# Predicted binding of minibinder mutants to a NUDIX domain-containing protein

## Target and starting design

A tryptophan on a target strand is the most distinctive residue of this site, and a second tryptophan, on a helix, lies within reach of the same binder. The target is a NUDIX domain-containing protein from Acidimicrobiia. NUDIX enzymes typically hydrolyze nucleoside diphosphates linked to other groups.

Target sequence: MPEPCVGAVLLWDGALLLVKRGQEPGIGQWSLPGGRLEPQEAWQDGVEREVQEETGLKVNCGEFVGWVERSVAGHRYLIADFFVTTEDPSGATPGDDAGDLTFVDPEQIKSLELTAGLEEFLFQHSVLTP

Starting minibinder sequence: MSKDFVMSSFEAADKVFRIIYKWQKKGVPVYVEYDAEEGENGEPIYLINLYLVTDEKNYKKYKKEYEKVVKEIEKKLQ

This is the structural model for those sequences.
């Protein structure tokens, strides 16, 4: 049974918000902000909560980007990713469980070690373009 | 109140979830439990349970809205 997760795509002036994972799977790798939904939590509420917990930013959940299924260490995850917006990104700071955060320009994303499958997902949904 | 939907592709599931998300954004208290299974030929099968959680005070209103969500999903899956 897949574990329900959400993720957030925040673009500010063309730069993508990423967080460095502080926990397995993929510790030390960069991913979208996100995590598990809580019981009886709507997708919008989960996305906005996870972004605030991991980055301190207040965001508004916008359009649905798409689904990703991942299997790691015998666990299945079904992740719903959403575009989000913020009025002010300047207060962003990593939360207790995130190792770091960055806004990365598309040209610089190859210098980061991303979680498996993230780059392909971003191209598939035109978040990144060649 | 709850209803099961079975979809035999990720694309069909994507369309259904977009409908549910639209109604959640409007404040309708509907939620999803989901699973993914494999069909006899290796194809993905997505199982969702769409359920309503509301108090007695709001039941009549949200029951009507839940029924609209269900009908919209059924129409999309035809």
């Amino acid at each position: 049974m897949p574990e329900p997760c959400v993720g957030a795509v925040l673009l500010w002036d063309g730069a993508l918000l990423l967080v460095k994972r502080g926990q397995e799977p993929g510790i030390g790798q960069w991913s979208l902000p996100g995590g598990r939904l809580e019981p009886q939590e709507a997708w919008q509420d989960g996305v906005e909560r996870e972004v605030q917990e991991e980055t301190g930013l207040k965001v508004n959940c916008g359009e649905f980007v798409g689904w990703v299924e991942r299997s790691v260490a015998g666990h299945r995850y079904l992740i719903a990713d959403f575009f989000v917006t913020t009025e002010d990104p300047s207060g962003a700071t990593p939360g207790d469980d995130a190792g770091d955060l960055t806004f990365v320009d598309p040209e610089q994303i190859k210098s980061l070690e991303l979680t498996a499958g993230l780059e392909e997902f971003l191209f598939q949904h035109s978040v990144l373009t060649p | 109140m709850s209803k099961d939907f079975v979809m035999s592709s990720f694309e069909a599931a994507d369309k259904v979830f977009r409908i549910i998300y639209k109604w959640q954004k409007k404040g309708v208290p509907v939620y999803v439990e989901y699973d993914a299974e494999e069909g006899e030929n290796g194809e993905p099968i997505y199982l969702i349970n769409l359920y309503l959680v509301t108090d007695e005070k709001n039941y009549k209103k949200y029951k009507k809205e839940y029924e609209k969500v269900v009908k919209e999903i059924e129409k999309k899956l035809q």

The structures and binding effects described here were all computed, not measured in an experiment. Whether any of these designs really binds is unknown.

The strand tryptophan is W67 and the helix tryptophan is W43. In the starting model, binder helix 1 covered both: F10 and D14 touched W67, F17 touched both, and I20 touched W43. Binder strand 2 lay against other parts of the target, including M1, P2, Q40 and L78.

The starting design was the first running best. Each mutant was built from the running best of its moment, and its mutations were carried forward only if it was predicted to bind better.

## A36Y/V53K

The likely effect of A36Y/V53K was that binding got much weaker, so the running best stood. A36, on binder strand 2, had used its backbone to H-bond with target R76, while V53, in a loop, had rested on target Q40. The mutant's pose was too uncertain to show what replaced these contacts. The much bulkier tyrosine may have crowded the strand, though the two mutations were not separated.

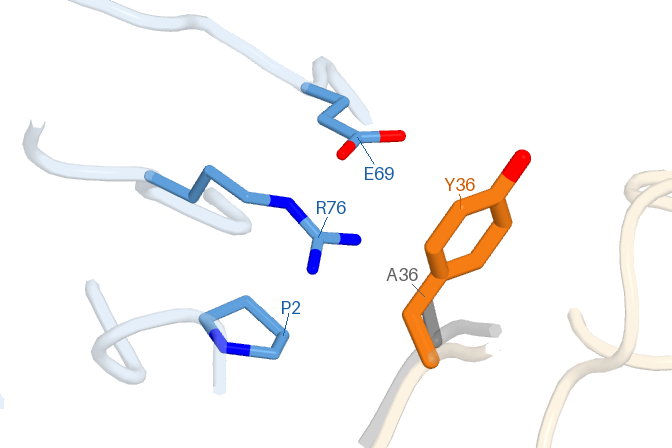
A36Y laid onto the earlier design's pose, near target residues P2, E69 and R76, with the old side chain gray, the new one orange and the target's residues blue. The close-ups each come from a single predicted structure, whose polar contacts are dashed; some don't hold up in repeat predictions, and the text doesn't count them.

## R18M/A36L

Upon R18M/A36L, the complex with the target was predicted to form far less readily, and neither mutation was kept. R18, on helix 1, had packed against target F64 and H-bonded to its backbone through the side chain. Methionine cannot form that charged group's H-bonds, which may have contributed. A36 had again offered its backbone H-bond to target R76. No reliable new contacts could be read.

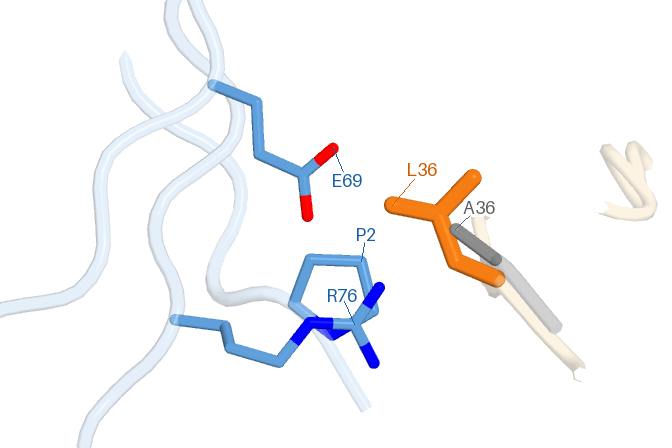
A36L laid onto the earlier design's pose, near target residues P2, E69 and R76.

## F17D/Y46N

Status of F17D/Y46N: predicted affinity diminished versus the running best, which was retained. F17, in the middle of helix 1, had packed against both target tryptophans, W43 and W67. Aspartate put a negative charge where an aromatic ring had been, a plausible reason for the loss. Y46, on strand 3, had made only slight contact with target E69. The mutant's own interface remained unresolved.

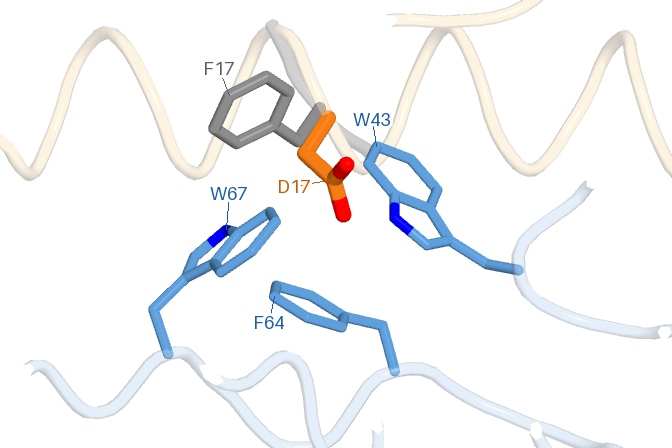
F17D laid onto the earlier design's pose, near target residues W43, F64 and W67.

## F10Y/Y21E

The F10Y/Y21E mutant was predicted to associate with the target far less readily than the running best, so both positions reverted. F10 had packed on target W67. Y21 had touched target W43, Q44, C61, F64 and F82, and its side chain had H-bonded to the backbone of G62. Replacing that ring with a charged glutamate probably cost much of this packing, but F10Y was changed too, and the new pose could not be trusted.

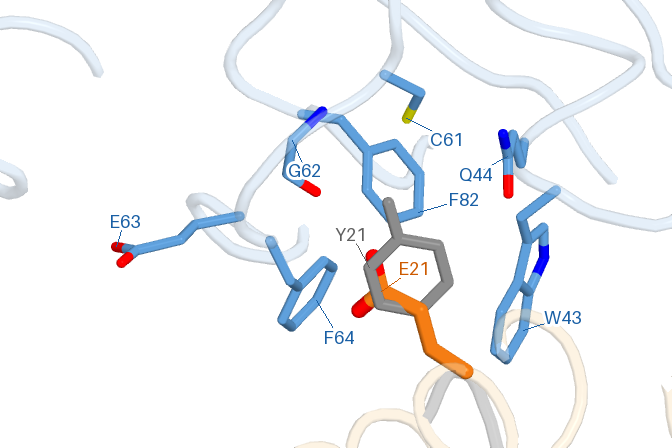
Y21E laid onto the earlier design's pose, near target residues W43, Q44, C61, G62, E63, F64 and F82.

## E33F

The short version for E33F: likely worse binding, and the running best was unchanged. E33, on strand 2, had held no lasting contact with the target. The model gave no dependable placement for the phenylalanine, so the contacts do not explain the result.

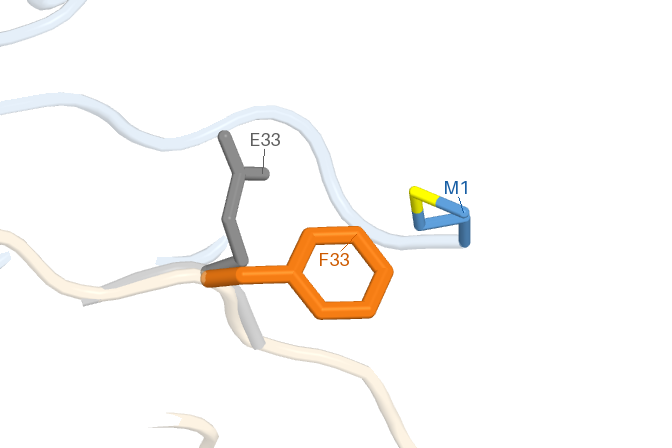
E33F laid onto the earlier design's pose, near target residue M1.

## E33D/E72D

The binder with E33D/E72D was predicted to underperform the running best, and both glutamates were kept. Neither E33, on strand 2, nor E72, on helix 2, had touched the target steadily. Both mutations preserved the charge and shortened the side chain. The contacts offer no explanation, and the mutant's pose was not resolved well enough to supply one.

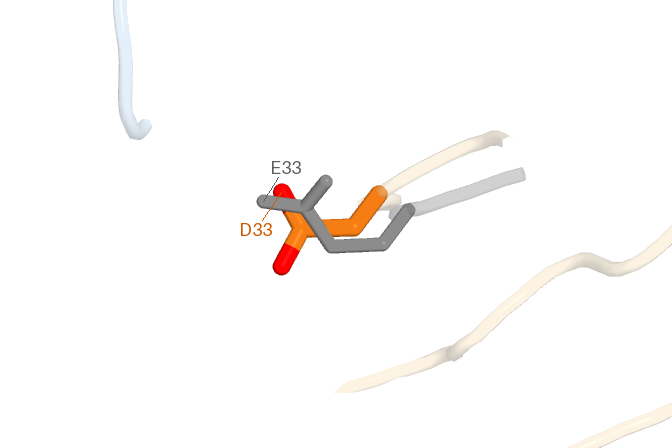
E33D, with no target residue close enough to be drawn.

## F17M/R18A

The likely effect of F17M/R18A was that binding got weaker, leaving the running best in place. F17 had packed on target W43 and W67; methionine is greasy but has no ring. R18 had packed on target F64 and H-bonded to its backbone, and alanine is too short and nonpolar to do the same. Either loss could have mattered. The new contacts were uncertain.

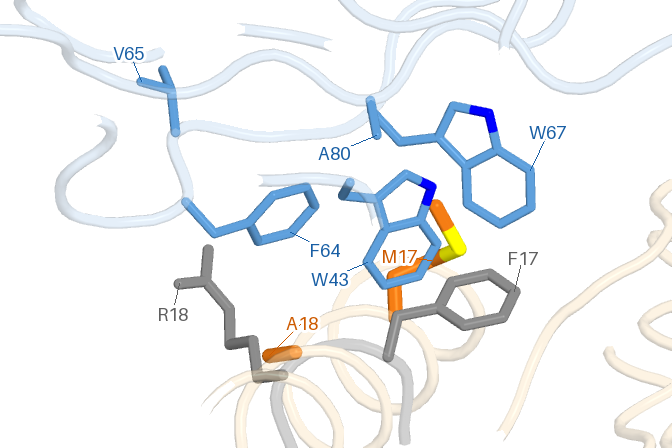
F17M and R18A, near target residues W43, F64, V65, W67 and A80.

## K25H/Y51T

Upon K25H/Y51T, the complex with the target was predicted to form far less readily, and the running best stood. K25, near the end of helix 1, had only grazed target Q44, C61 and G62, and Y51, on strand 3, had only grazed Q40. Such light contacts do not account for so large a drop, and the mutant's pose was unclear.

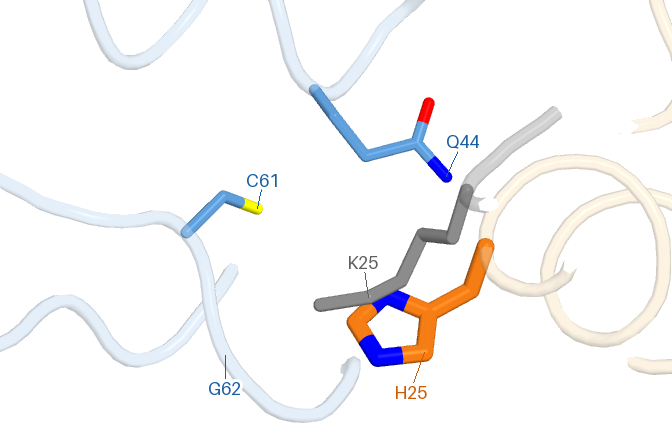
K25H, near target residues Q44, C61 and G62.

## R18S/Y51L

Status of R18S/Y51L: predicted affinity diminished greatly versus the running best, so R18 and Y51 were restored. R18 had packed on target F64 and H-bonded to its backbone. Serine is polar but much shorter, so it may have fallen short of this contact. Y51 had made only marginal contact with target Q40. The two mutations cannot be told apart, and no firm replacement contacts emerged.

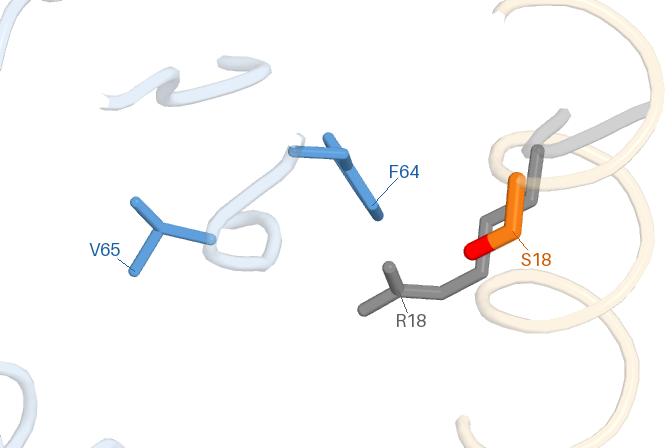
R18S, near target residues F64 and V65.

## F17L/R18Y

The F17L/R18Y mutant was predicted to associate with the target far less readily than the running best, which remained in use. Leucine kept F17's greasy character but not the ring that had met target W43 and W67. Tyrosine removed the positive charge of R18, which had held target F64 by packing and a backbone-directed H-bond. The loss may stem from either change, as the modelled interface was not dependable.

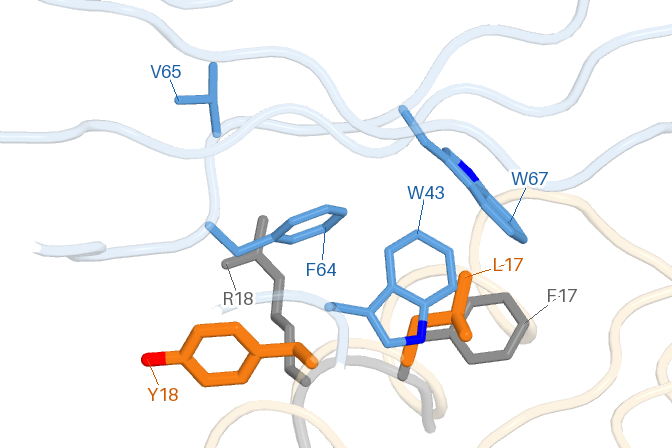
F17L and R18Y, near target residues W43, F64, V65 and W67.

## I20R/Y34D

The short version for I20R/Y34D: likely worse binding, with neither mutation carried forward. I20, on helix 1, had packed on target W43, and Y34, on strand 2, had packed on target P4 and L78. Both mutations put a charge where a largely hydrophobic side chain had made contact, a probable handicap. Their separate effects are unknown, and the pose was ambiguous.

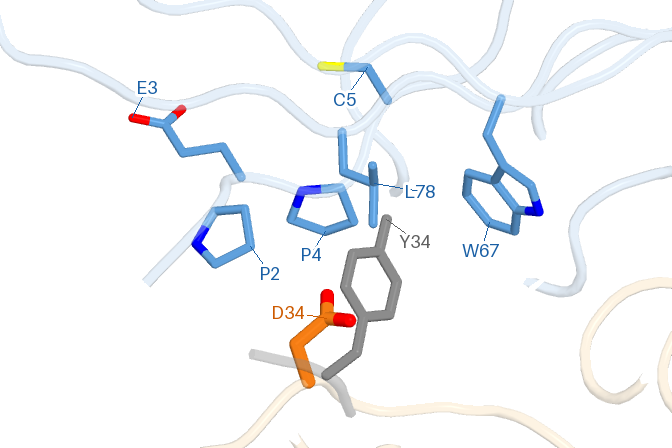
Y34D laid onto the earlier design's pose, near target residues P2, E3, P4, C5, W67 and L78.

## D14Y/R18Y

The binder with D14Y/R18Y was predicted to underperform the running best, and D14 and R18 stayed. D14 had rested on target W67, and R18 had both packed on F64 and H-bonded to its backbone. Two bulky rings replaced two charged side chains on one helix, which may have been hard to fit. No settled pose was available to test that idea.

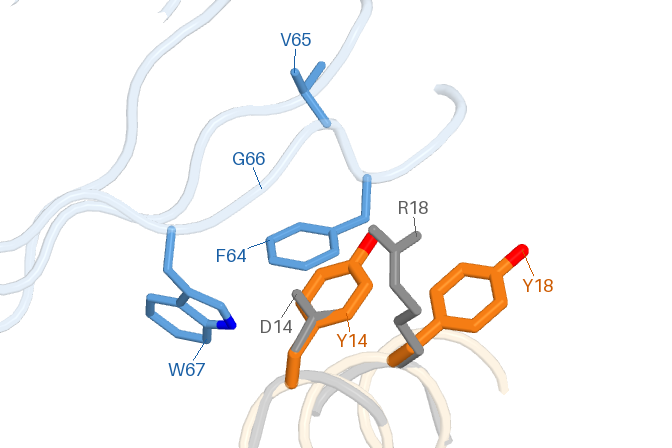
D14Y and R18Y laid onto the earlier design's pose, near target residues F64, V65, G66 and W67.

## F17W

The likely effect of F17W was that binding got much weaker, so F17 was retained. Here the mutation stood alone. Tryptophan is aromatic, like the phenylalanine that had packed on target W43 and W67, but it is larger. Size is therefore a reasonable suspect, although the model could not place the new ring with confidence.

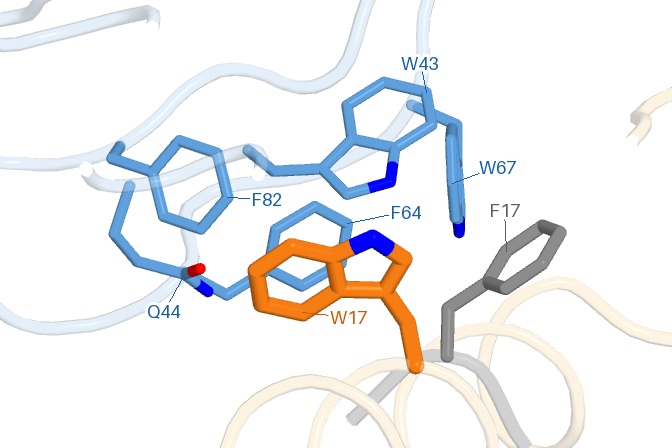
F17W, near target residues W43, Q44, F64, W67 and F82.

## F17W/Y31F

Upon F17W/Y31F, the complex with the target was predicted to form far less readily, and the running best did not change. F17W alone had already brought a large predicted loss, so the effect of Y31F cannot be judged. Y31, on strand 2, had packed on target Q40, E41 and A42; phenylalanine removed only its hydroxyl. The resulting contacts were not resolved.

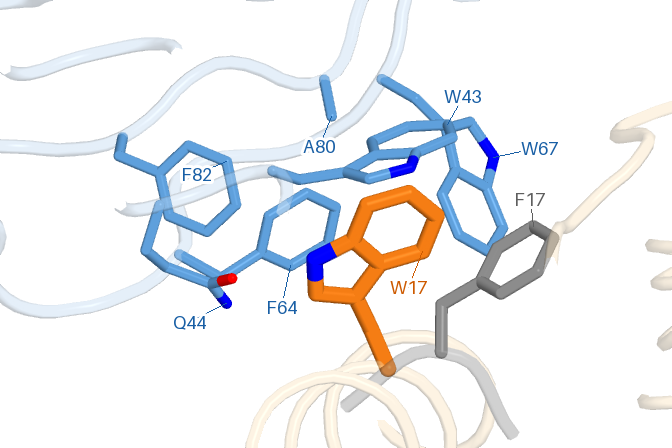
F17W, near target residues W43, Q44, F64, W67, A80 and F82.

## F17L/V32Q

Status of F17L/V32Q: predicted affinity diminished greatly versus the running best, and both mutations were dropped. F17 had packed on target W43 and W67, and V32, on strand 2, had also touched W43. One mutation removed a ring and the other swapped a hydrophobic side chain for a polar one, so contact with W43 probably suffered. The pose was too doubtful to confirm this.

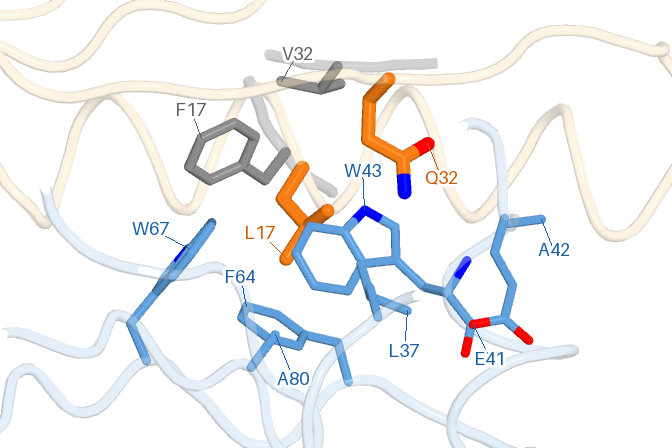
F17L and V32Q, near target residues L37, E41, A42, W43, F64, W67 and A80.

## Y21L

The Y21L mutant was predicted to associate with the target less readily than the running best, so Y21 was kept. Its ring had packed on target W43, Q44, C61, F64 and F82, and its side chain had H-bonded to the backbone of G62. Leucine has neither ring nor hydroxyl, which plausibly explains the loss. The mutant's actual contacts stayed uncertain.

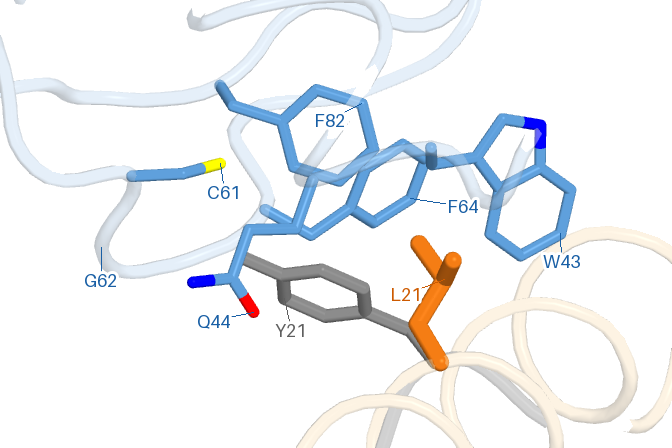
Y21L laid onto the earlier design's pose, near target residues W43, Q44, C61, G62, F64 and F82.

## F10K/D14E

The short version for F10K/D14E: likely much better binding, and this mutant became the running best. F10 and D14 had both packed on target W67. K10 still did, and its backbone gained an H-bond to W67. E14 packed on target F64 as well as W67, and its side chain H-bonded to the W67 backbone. Glutamate's extra length may have aided that reach, but the mutations were not tested separately.

Elsewhere, F17 gained contact with target A80, Y21 with E63, and the Y34 side chain with the backbone of C5. D35 lost its contact with target M1, and A36 its backbone H-bond to R76.

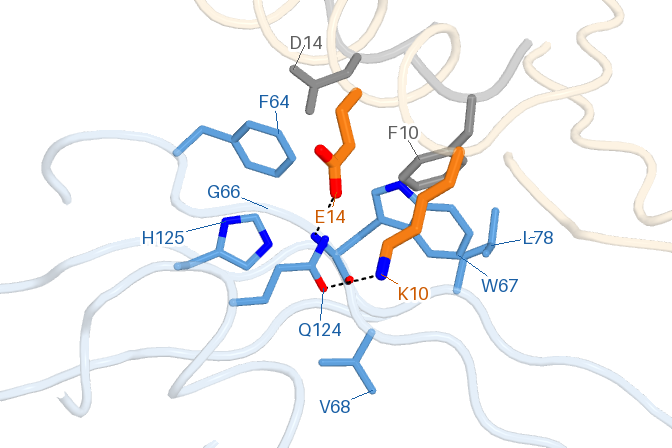
F10K and D14E, near target residues F64, G66, W67, V68, L78, Q124 and H125.

## Y21F

The binder with Y21F was predicted to underperform the running best by a wide margin, so Y21 remained. Tyrosine had packed on target W43, G62, E63 and F82 and H-bonded to the G62 backbone. Phenylalanine still met W43 and F82 and gained C61, but lost G62 and E63 along with the H-bond. The missing hydroxyl is the likely reason, since the ring itself was preserved. Contact between binder Y51 and target Q40 also disappeared.

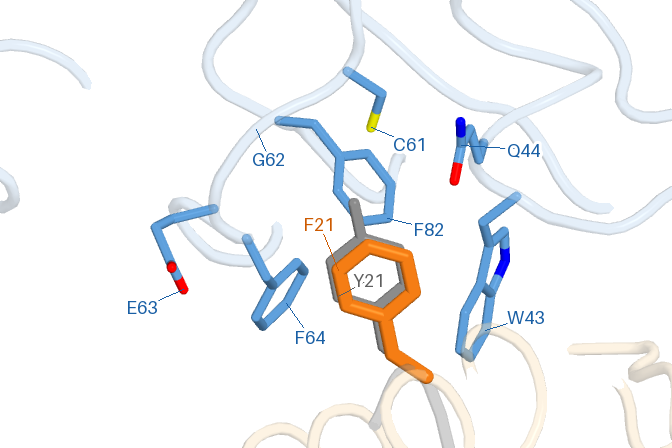
Y21F, near target residues W43, Q44, C61, G62, E63, F64 and F82.

## V32F

The likely effect of V32F was that binding got stronger, and the mutation joined F10K and D14E in the running best. V32 had packed on target W43 alone; F32 reached both W43 and L78. The larger, aromatic side chain probably offered more hydrophobic surface.

Nearby, F17 exchanged target A80 for L78, and Y21 exchanged E63 for C61. Y31 lost A42, but its side chain gained an H-bond to the backbone of Q40.

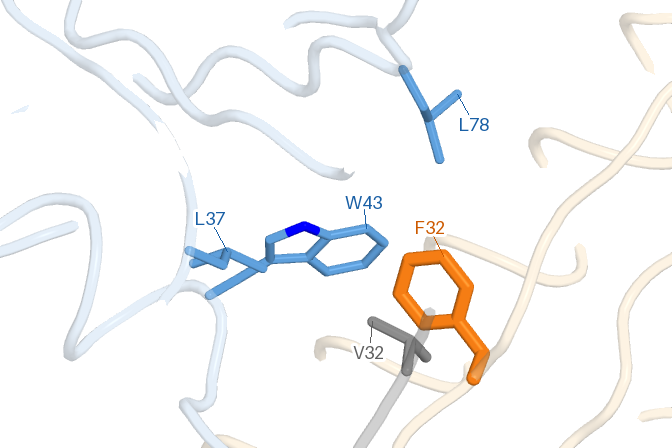
V32F, near target residues L37, W43 and L78.

## Final design

The overall best was the last running best, carrying F10K, D14E and V32F. It was predicted to bind far better than the starting design, with a confidently modelled interface.

Final minibinder sequence: MSKDFVMSSKEAAEKVFRIIYKWQKKGVPVYFEYDAEEGENGEPIYLINLYLVTDEKNYKKYKKEYEKVVKEIEKKLQ

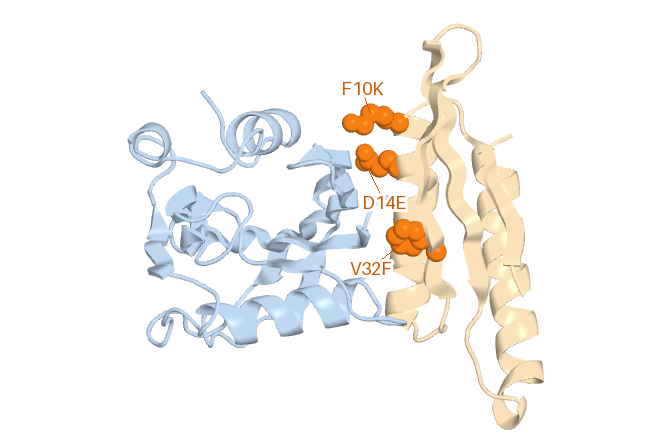
The whole final complex, with the target pale blue, the binder pale orange and the side chains that differ from the start shown as orange spheres.

## What this target wants from a binder

The predictions favor a helix that covers target W43, F64 and W67, supported by a strand that reaches W43 and L78.

At the helix center, they favor phenylalanine at F17. Tryptophan was much worse on its own, and aspartate, methionine and leucine appeared only in losing combinations. At Y21, they favor a ring together with a hydroxyl: leucine and phenylalanine each lost alone, and glutamate lost alongside F10Y. Arginine at R18 suits the F64 backbone in the model, and every mutant lacking it did worse, though always with a second mutation present.

Near W67, lysine at position 10 and glutamate at position 14 are favored as a pair; their individual shares are unknown. On the strand, a large aromatic side chain at position 32 is favored over valine, and this was shown by a single mutation.

The predictions advise against placing charge on the hydrophobic contacts at F17, I20 and Y34, and against bulk at A36, but these warnings rest on paired mutations. E33 also deserves caution: E33F lost alone, for reasons the contacts did not reveal, although E33 touches target M1 in the final model.